User: The target is ribokinase from Gammaproteobacteria.

Target sequence: MQNAGSLVVLGSINADHILNLQSFPTPGETVTGNHYQVAFGGKGANQAVAAGRSGANIAFIACTGDDSIGESVRQQLATDNIDITPVSVIKGESTGVALIFVNGEGENVIGIHAGANAALSRRWWKRNVSVLPTRQHY

Starting minibinder: MELEIERDGDTATVRIDGDVLEAVRTDKGFEPRSGDPEGLSFSVRPLAPDVIVIDLPEEPYDEINEIIYRFPEEQ

A model of the two together, with the target as the first chain:
């Protein structure tokens, strides 16, 4: 039996706003797209959950805003048996966003606003490493 | 992403999407066996005994920055 370990994923949570259009607008131009969708964030955490479910307890270290998108992502992660205790809710911030234009040739141009993701410091986990293995059951 | 982490005594193997890295256990944690992981899509570094940290590049792993894995205690 492989021994169960503890897996902590540190990453970002974004809402991806995807607009399909024929060609990218130039400065000052308005271009009408033909399809629009929003992809909920936490996709990377879901992939880590799939990889880690072969024997690991999983926690996610990330930041979301106090907005409805952030709540939806946190709820989805908890439903997937991910320990969301290390997910920080940053008051007064929106959940990170990516604005994605995809042209008729399949190329993309992306603008990002980090939002709450900016509160995630690479140094944060160094100071909290002693608490990494906090859960073995869910 | 396909992630596999296996341990055999003081040796660990990390596989991500076909790239393979071997690490060895020291008193600081798990370190890359041959030091330079050039050409791999990821790197590893020690953090604490029985812990391995996997650093991921922004491409193609855009939502995951690091993975921290603590191996279970050996009996």
């Amino acid at each position: 039996m492989q021994n169960a370990g503890s897996l902590v994923v540190l990453g970002s949570i974004n809402a991806d706003h995807i607009l399909n259009l024929q060609s990218f607008p130039t400065p000052g131009e308005t271009v009408t797209g033909n399809h629009y969708q929003v992809a909920f964030g936490g996709k990377g955490a879901n992939q880590a959950v799939a990889a880690g479910r072969s024997g690991a307890n999983i926690a996610f270290i990330a930041c979301t805003g106090d907005d409805s998108i952030g709540e939806s992502v946190r709820q989805q992660l908890a439903t997937d048996n991910i320990d969301i205790t290390p997910v920080s809710v940053i008051k007064g911030e929106s959940t990170g966003v990516a604005l994605i234009f995809v042209n008729g040739e399949g190329e993309n141009v992306i603008g990002i606003h980090a939002g709450a993701n900016a509160a995630l410091s690479r140094r944060w986990w160094k100071r909290n490493v002693s608490v990494l293995p906090t859960r073995q059951h869910y | 992403m396909e992630l596999e982490i296996e341990r055999d005594g003081d040796t660990a193997t990390v596989r991500i999407d076909g790239d393979v890295l071997e690490a060895v256990r020291t008193d600081k944690g798990f370190e890359p066996r041959s030091g330079d992981p050039e050409g791999l899509s990821f790197s590893v570094r020690p953090l604490a005994p029985d812990v391995i940290v996997i650093d991921l590049p922004e491409e193609p792993y855009d939502e995951i920055n690091e993975i921290i894995y603590r191996f279970p205690e050996e009996q």

All structures and binding outcomes here come from computation, not from experiment.

The binder's P72 sits in a loop against the target's N3, A4 and G5. If we make P72Y, do we lose predicted affinity?

Advisor: No, predicted affinity is kept. Y72 reaches further across the target, touching A4 to S6 and T134 to Q136, and forms hydrogen bonds with N57 and the backbone of A4 and G5. Elsewhere, the binder's E66 gains a salt bridge to the target's R122, but its R45 comes close to that same positive charge and its I68 leaves the target's L132. The changes may cancel out, and the starting design remains the baseline.

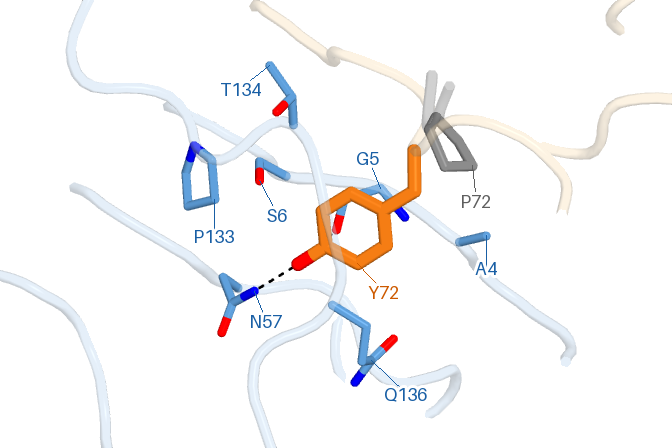
P72Y near the target's A4, G5, S6 and N57, with the old side chain gray, the new one orange and target residues blue. Each close-up shows one of several predicted models, with close polar atoms joined by dashes; some don't hold up in repeat predictions, and the text doesn't count them.

User: The binder's E66, on a strand, pairs its backbone with the target's L10 and both leans on and hydrogen-bonds to W125. Tag the E66Y variant as predicted better, worse or tied.

Advisor: Worse, by prediction. The variant has no reliable placement on the target, so there are no new contacts to read. This design may depend on the glutamate's bond to W125, or may not accommodate a ring there.

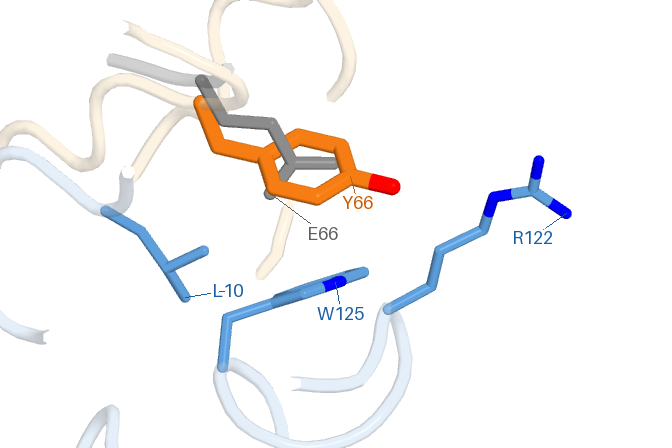
E66Y beside the target's L10, R122 and W125.

User: At that same position facing the target's L10 and W125, would E66F be a gain or a loss for predicted binding?

Advisor: A predicted loss, again without a dependable binding mode. Phenylalanine is tyrosine without the hydroxyl, so that group alone is unlikely to be the trouble. The baseline keeps E66.

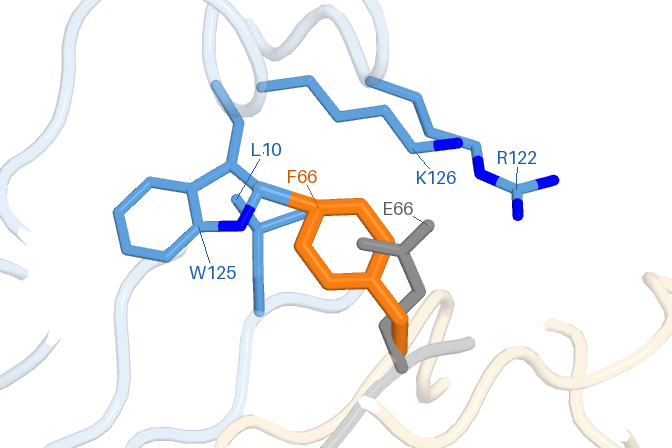
E66F among the target's L10, R122, W125 and K126.

User: L3, on the binder's first strand, only grazes the target's A51. Does L3E cost us anything in modelled binding?

Advisor: Yes, modelled binding is weaker, and the binder's position becomes uncertain. So faint a contact hardly explains that. One possibility is that a charge disturbs hydrophobic packing within the binder itself.

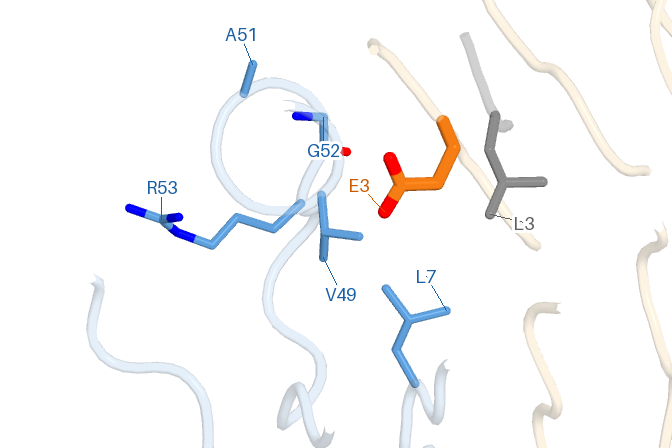
L3E near the target's L7, V49 and A51.

User: The binder's loop residue I64 rests against the target's V9 and G44. What is the expected outcome of I64V relative to the baseline?

Advisor: Likely comparable. V64 touches the same residues. Valine is still branched and hydrophobic, and the extra carbon of isoleucine seems to add little in this pose. The baseline keeps I64.

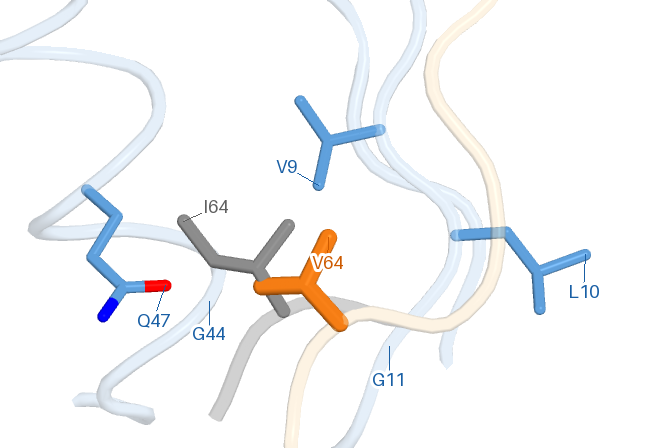
I64V with the target's V9, L10 and G44.

User: Back to the binder's P72, which lies along the target's N3, A4 and G5. Does P72K strengthen the predicted hold?

Advisor: No, predicted binding stays roughly where it was. K72 only brushes those residues. Since proline, tyrosine and lysine fare alike, this position appears tolerant, and P72 stays.

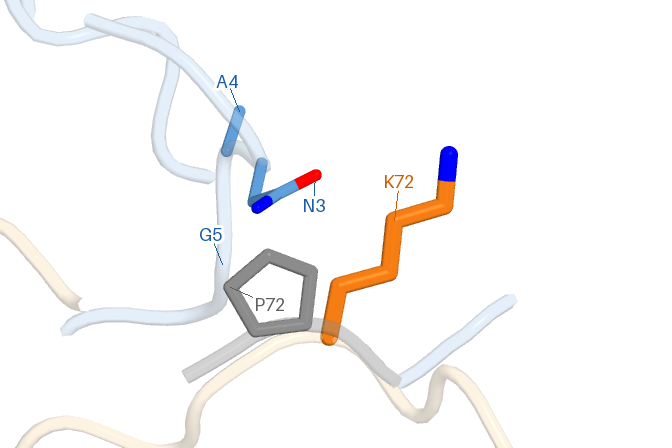
P72K next to the target's N3, A4 and G5.

User: E58, in a binder loop, has no lasting contact with the target. If we make E58D, does predicted affinity fall?

Advisor: No, it is predicted to rise. D58 makes only glancing contact with the target's K43, but the pose moves. The binder's I64 leaves the target's G44 and gains L10, L120 and S121. The binder's E63 gives up its backbone bond to the target's S12 and is no longer close to the like charge of D16. Better hydrophobic packing and less repulsion could account for the gain, though how the shorter side chain brings this about is unclear. E58D enters the baseline.

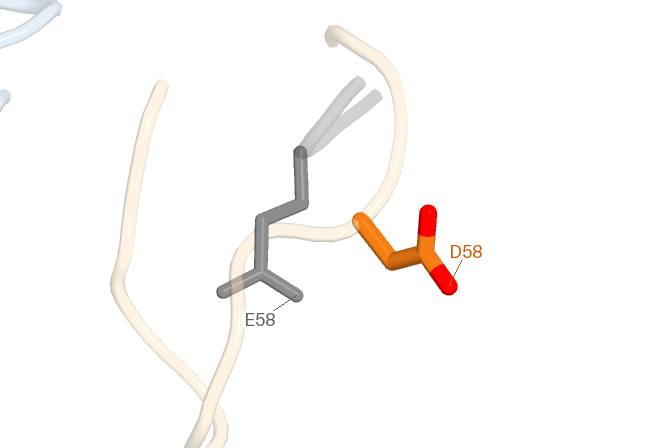
E58D, with no target residue close enough to be drawn.

User: In this baseline, the binder's E66 bonds to the target's L10 backbone and W125, and forms a salt bridge with R122. Is E66Y predicted to be better, worse or a tie here?

Advisor: Much worse in the prediction, with no trustworthy pose. Tyrosine cannot form the salt bridge, which may matter in a binder that still carries its own positive R45.

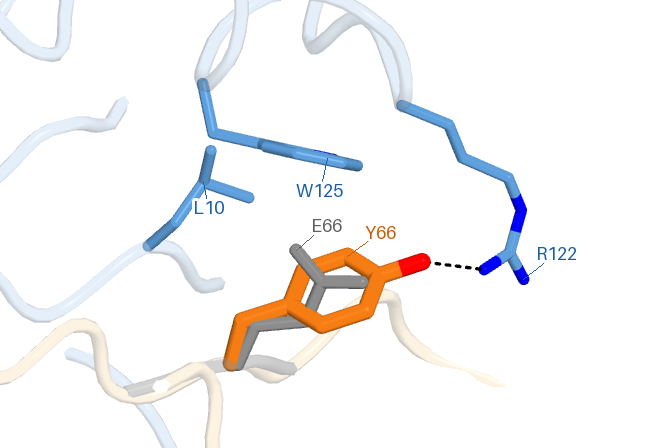
E66Y with the target's L10, R122 and W125.

User: The binder's L3 now just skims the target's L7. Would L3I be an expected gain or loss?

Advisor: An expected gain. I3 has no regular target contact, while the binder's I68 picks up the target's V8 and its M1 leaves the target's Q47. The effect is probably indirect: isoleucine suits strands and, unlike glutamate, preserves hydrophobic character. L3I is carried forward.

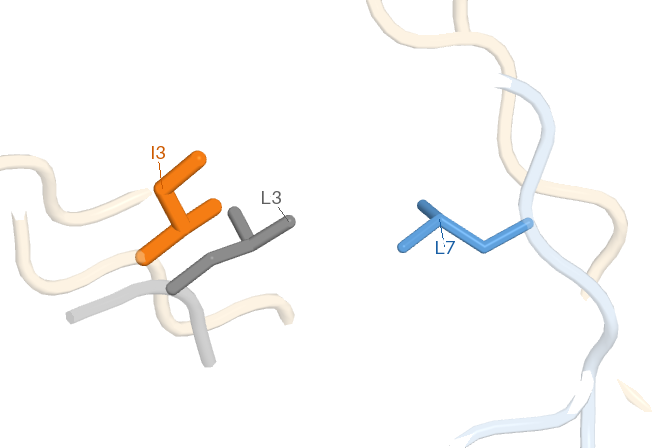
L3I and the target's L7.

User: The binder's E63 now has no consistent partner on the target. Its strand residue I68 pairs backbones with the target's V8 and nestles against V8, W125 and L132. Does E63T/I68Y cost any predicted binding?

Advisor: Yes, predicted binding drops. T63 scarcely reaches the target's R122. Y68 keeps the backbone pairing, touches the target's L10 and hydrogen-bonds to W125, but no longer fits against V8 and L132. Contacts also appear elsewhere, including the binder's V51 with the target's L132, without rescuing the variant. That hydrophobic patch may prefer isoleucine, but neither replacement is tested alone.

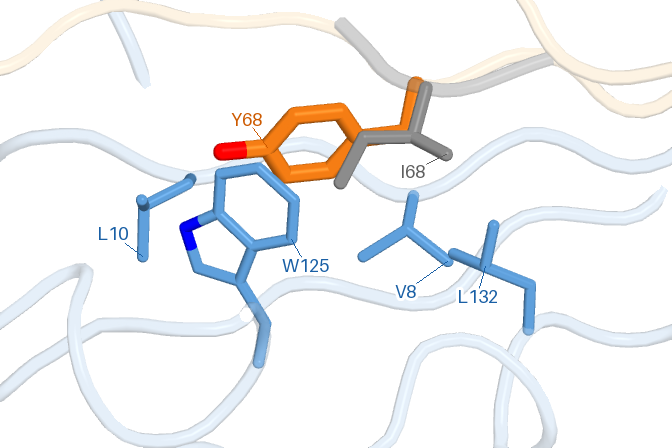
I68Y among the target's V8, L10, W125 and L132.

User: The binder's I64 contacts the target's L10, L120, S121 and R122. Its R70 pairs backbones with the target's S6 and lies against L132 and T134. Report the expected outcome of I64Q/R70A relative to the baseline.

Advisor: Likely impaired. Q64 keeps the target's S121 and R122 but loses L10 and L120, as might be expected of a polar side chain facing leucines. A70 retains the backbone bond and T134 but loses L132. The binder's E66 also loses its salt bridge to the target's R122. Reduced packing is a plausible cause, and either replacement could be responsible.

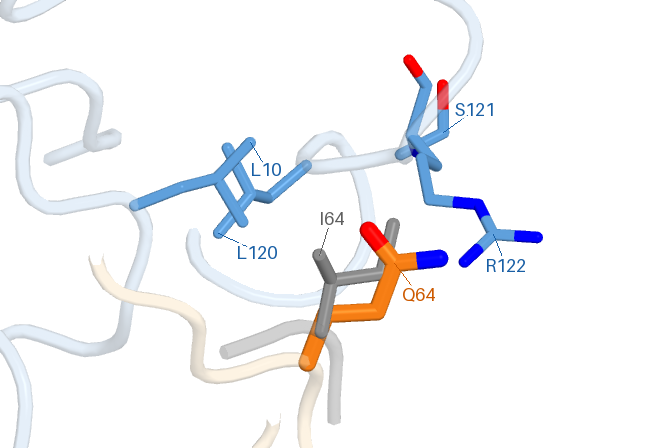
I64Q beside the target's L10, L120, S121 and R122.

User: With L3I in place, the binder's E66 touches the target's R122 and W125, with a salt bridge to the first, a hydrogen bond to the second and its backbone bond to L10. Does E66Y strengthen modelled binding in this setting?

Advisor: No, modelled binding gets far weaker, and no convincing complex emerges. With the rest of the binder as it stands, the ring apparently cannot make up for the glutamate's polar contacts.

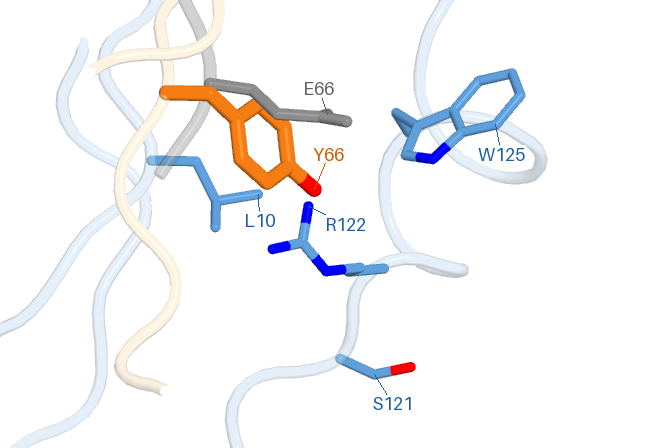
E66Y near the target's L10, S121, R122 and W125.

User: The binder's loop residue E63 still has no regular target contact. If we make E63K alone, do we lose predicted affinity?

Advisor: Yes, predicted affinity falls. K63 reaches the target's S12, but the binder's I68 loses its side-chain contact with the target's V8. Added positive charge may be unwelcome on a surface bearing K43 and R122, although the contacts show no direct repulsion. The baseline is unchanged.

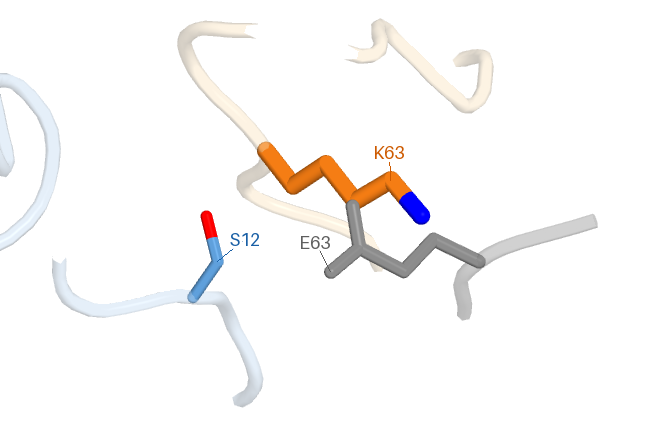
E63K by the target's S12, with the old binder laid onto the new pose.

User: R45, on a binder strand, sits close to the target's R122, which is also positive. Tag the R45E variant as predicted better, worse or tied.

Advisor: Better, by prediction. E45 makes no persistent target contact in this variant, so the likely benefit is relief of the repulsion between arginines, perhaps with some longer-range attraction. R45E joins the baseline.

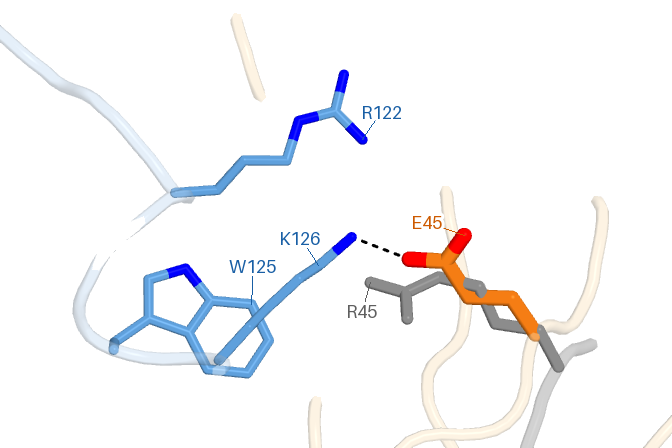
R45E near the target's R122, W125 and K126.

User: The binder's P60 is a loop residue without a stable target contact, while its strand residue Y69 lies across the target's G5, S6 and L7. Would P60I/Y69A be a gain or a loss for computed binding?

Advisor: A large computed loss, leaving the binder without a well-defined position. Alanine removes the broad ring that covered that stretch of the target, which makes it a natural suspect. But replacing proline could also alter the loop, and this variant cannot separate the two.

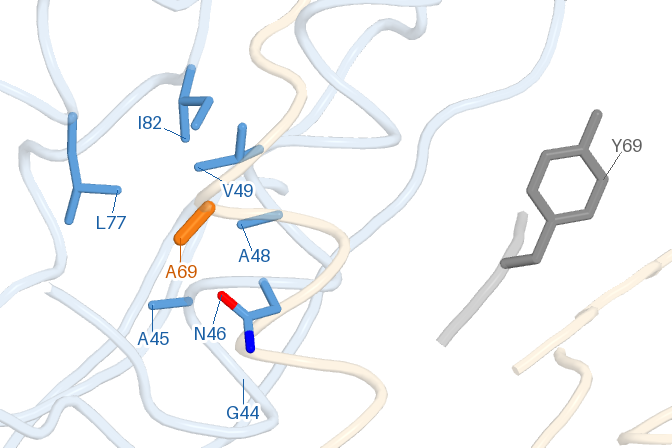
Y69A laid onto the earlier design's pose, with target residues including G44, A45, A48 and V49.

User: Take the binder's Y69 by itself, over the target's G5, S6 and L7. Does Y69Q cost us predicted binding?

Advisor: Yes, a great deal of predicted binding is lost. Q69 holds on to only the target's L7, and the binder shifts. Its I64 leaves the target's L120 and S121, and its N65 loses a hydrogen bond to the L10 backbone. Its E63 gains bonds to the target's S12 and K43 but ends up near the negative D16. The ring seems to help seat the whole binder, which would also fit the alanine result. Y69 stays.

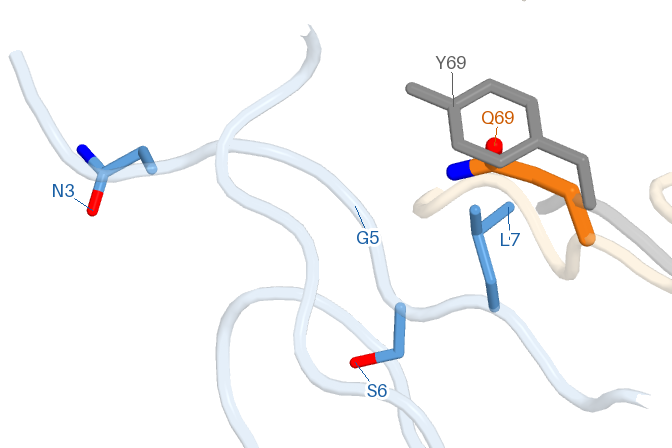
Y69Q with the target's N3, G5, S6 and L7.

User: The binder's E63 now lightly brushes the target's S12, N14 and N117. Its E66 pairs backbones with the target's L10, leans on R122 and forms salt bridges with R122 and K126. What is the expected outcome of E63Q/E66Y against the baseline?

Advisor: Likely improved. Q63 settles against the target's N117. Y66 keeps the backbone pairing, fits against the target's L10, R122 and W125, and hydrogen-bonds to R122. The binder's I64 also gains the target's L10, and its L56 backbone bonds to the target's K43.

Tyrosine here was unfavorable in every earlier setting, so context appears decisive. E45 may now supply the negative charge near the target's R122, freeing position 66 for a ring, or Q63 may let the loop adjust. No variant distinguishes these ideas or isolates either replacement on this baseline. Both are carried forward.

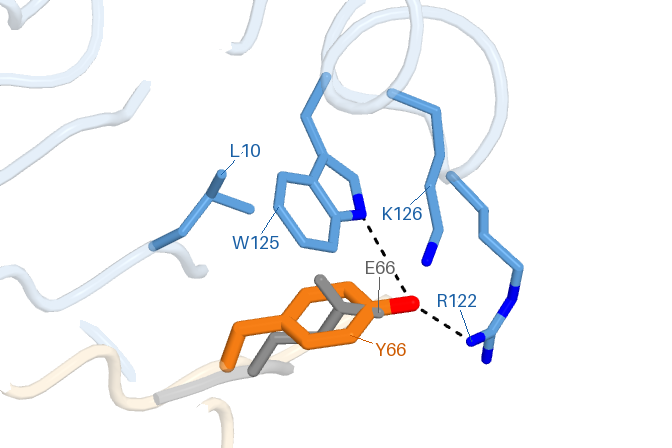
E66Y among the target's L10, R122, W125 and K126.

User: L21, on a binder strand, makes no sustained contact with the target. Does L21I strengthen the predicted hold?

Advisor: No, predicted binding is about the same. I21 does not engage the target either, consistent with a conservative swap outside the interface. The baseline keeps L21.

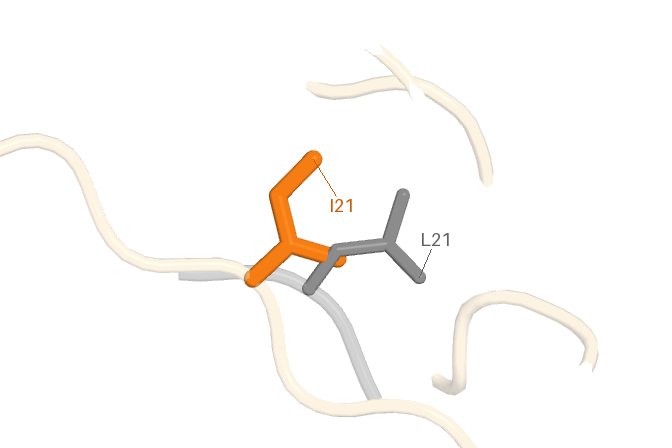
L21I, with no target residue near enough to show.

User: The binder's loop residue P60 still has no lasting target contact. If we make P60E, do we lose predicted affinity?

Advisor: No, we are predicted to gain it. E60 has no steady partner itself, but the binder's P57 backbone now bonds to the target's K43, its L47 meets the target's W125, and its P72 meets the target's N3. A more flexible loop or extra negative charge might help, though the contacts do not settle the cause. P60E enters the baseline.

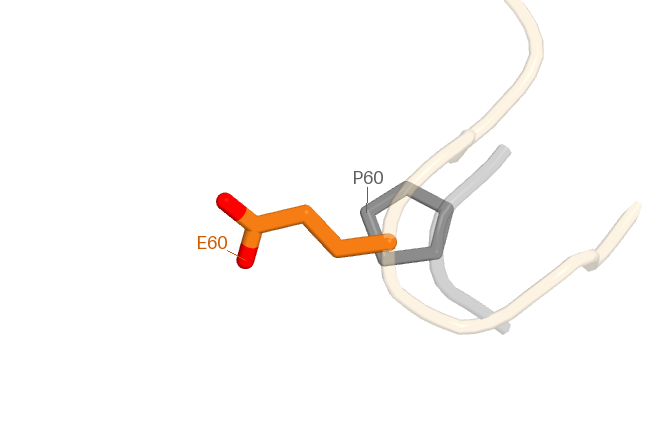
P60E, with no target residue within drawing range.

User: Which design comes out best overall, and what does this target want from a binder?

Advisor: The best is L3I/R45E/E58D/P60E/E63Q/E66Y, which has a confidently modelled interface and is predicted to bind far better than the starting design.

Final sequence: MEIEIERDGDTATVRIDGDVLEAVRTDKGFEPRSGDPEGLSFSVEPLAPDVIVIDLPDEEYDQINYIIYRFPEEQ

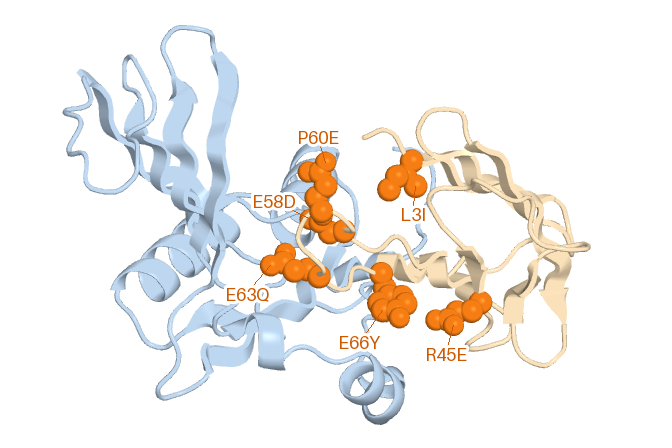
The final complex, with the target pale blue, the binder pale orange and side chains that differ from the start as orange spheres.

The predictions favor a binder strand that pairs with the target's strand, joining the backbones of binder Y66, I68 and R70 to target L10, V8 and S6. Along it, they favor an aromatic ring at binder position 69 over the target's G5 to L7. Branched hydrophobic residues appear to suit position 64, against the target's L10, L120 and S121, and position 68, against V8, though the evidence comes partly from paired replacements. The binder's L47 and V53 add nonpolar cover on the target's W125.

Near the target's R122, the predictions favor an acid: the binder's E45 forms a salt bridge with it in the final design. Tyrosine at position 66 is favored only in the design that also has E45 and Q63, whose side chain finally hydrogen-bonds to the target's S12. The binder's loop does well with D58 and E60, and meets the target's K43 through D58 and the backbones of L56 and P57. Isoleucine at position 3 seems to help indirectly, while position 72 tolerates varied side chains.

The predictions argue against arginine at binder position 45, lysine at 63, glutamate at 3, removing the ring at 69, and introducing a ring at 66 on its own while R45 and E63 remain.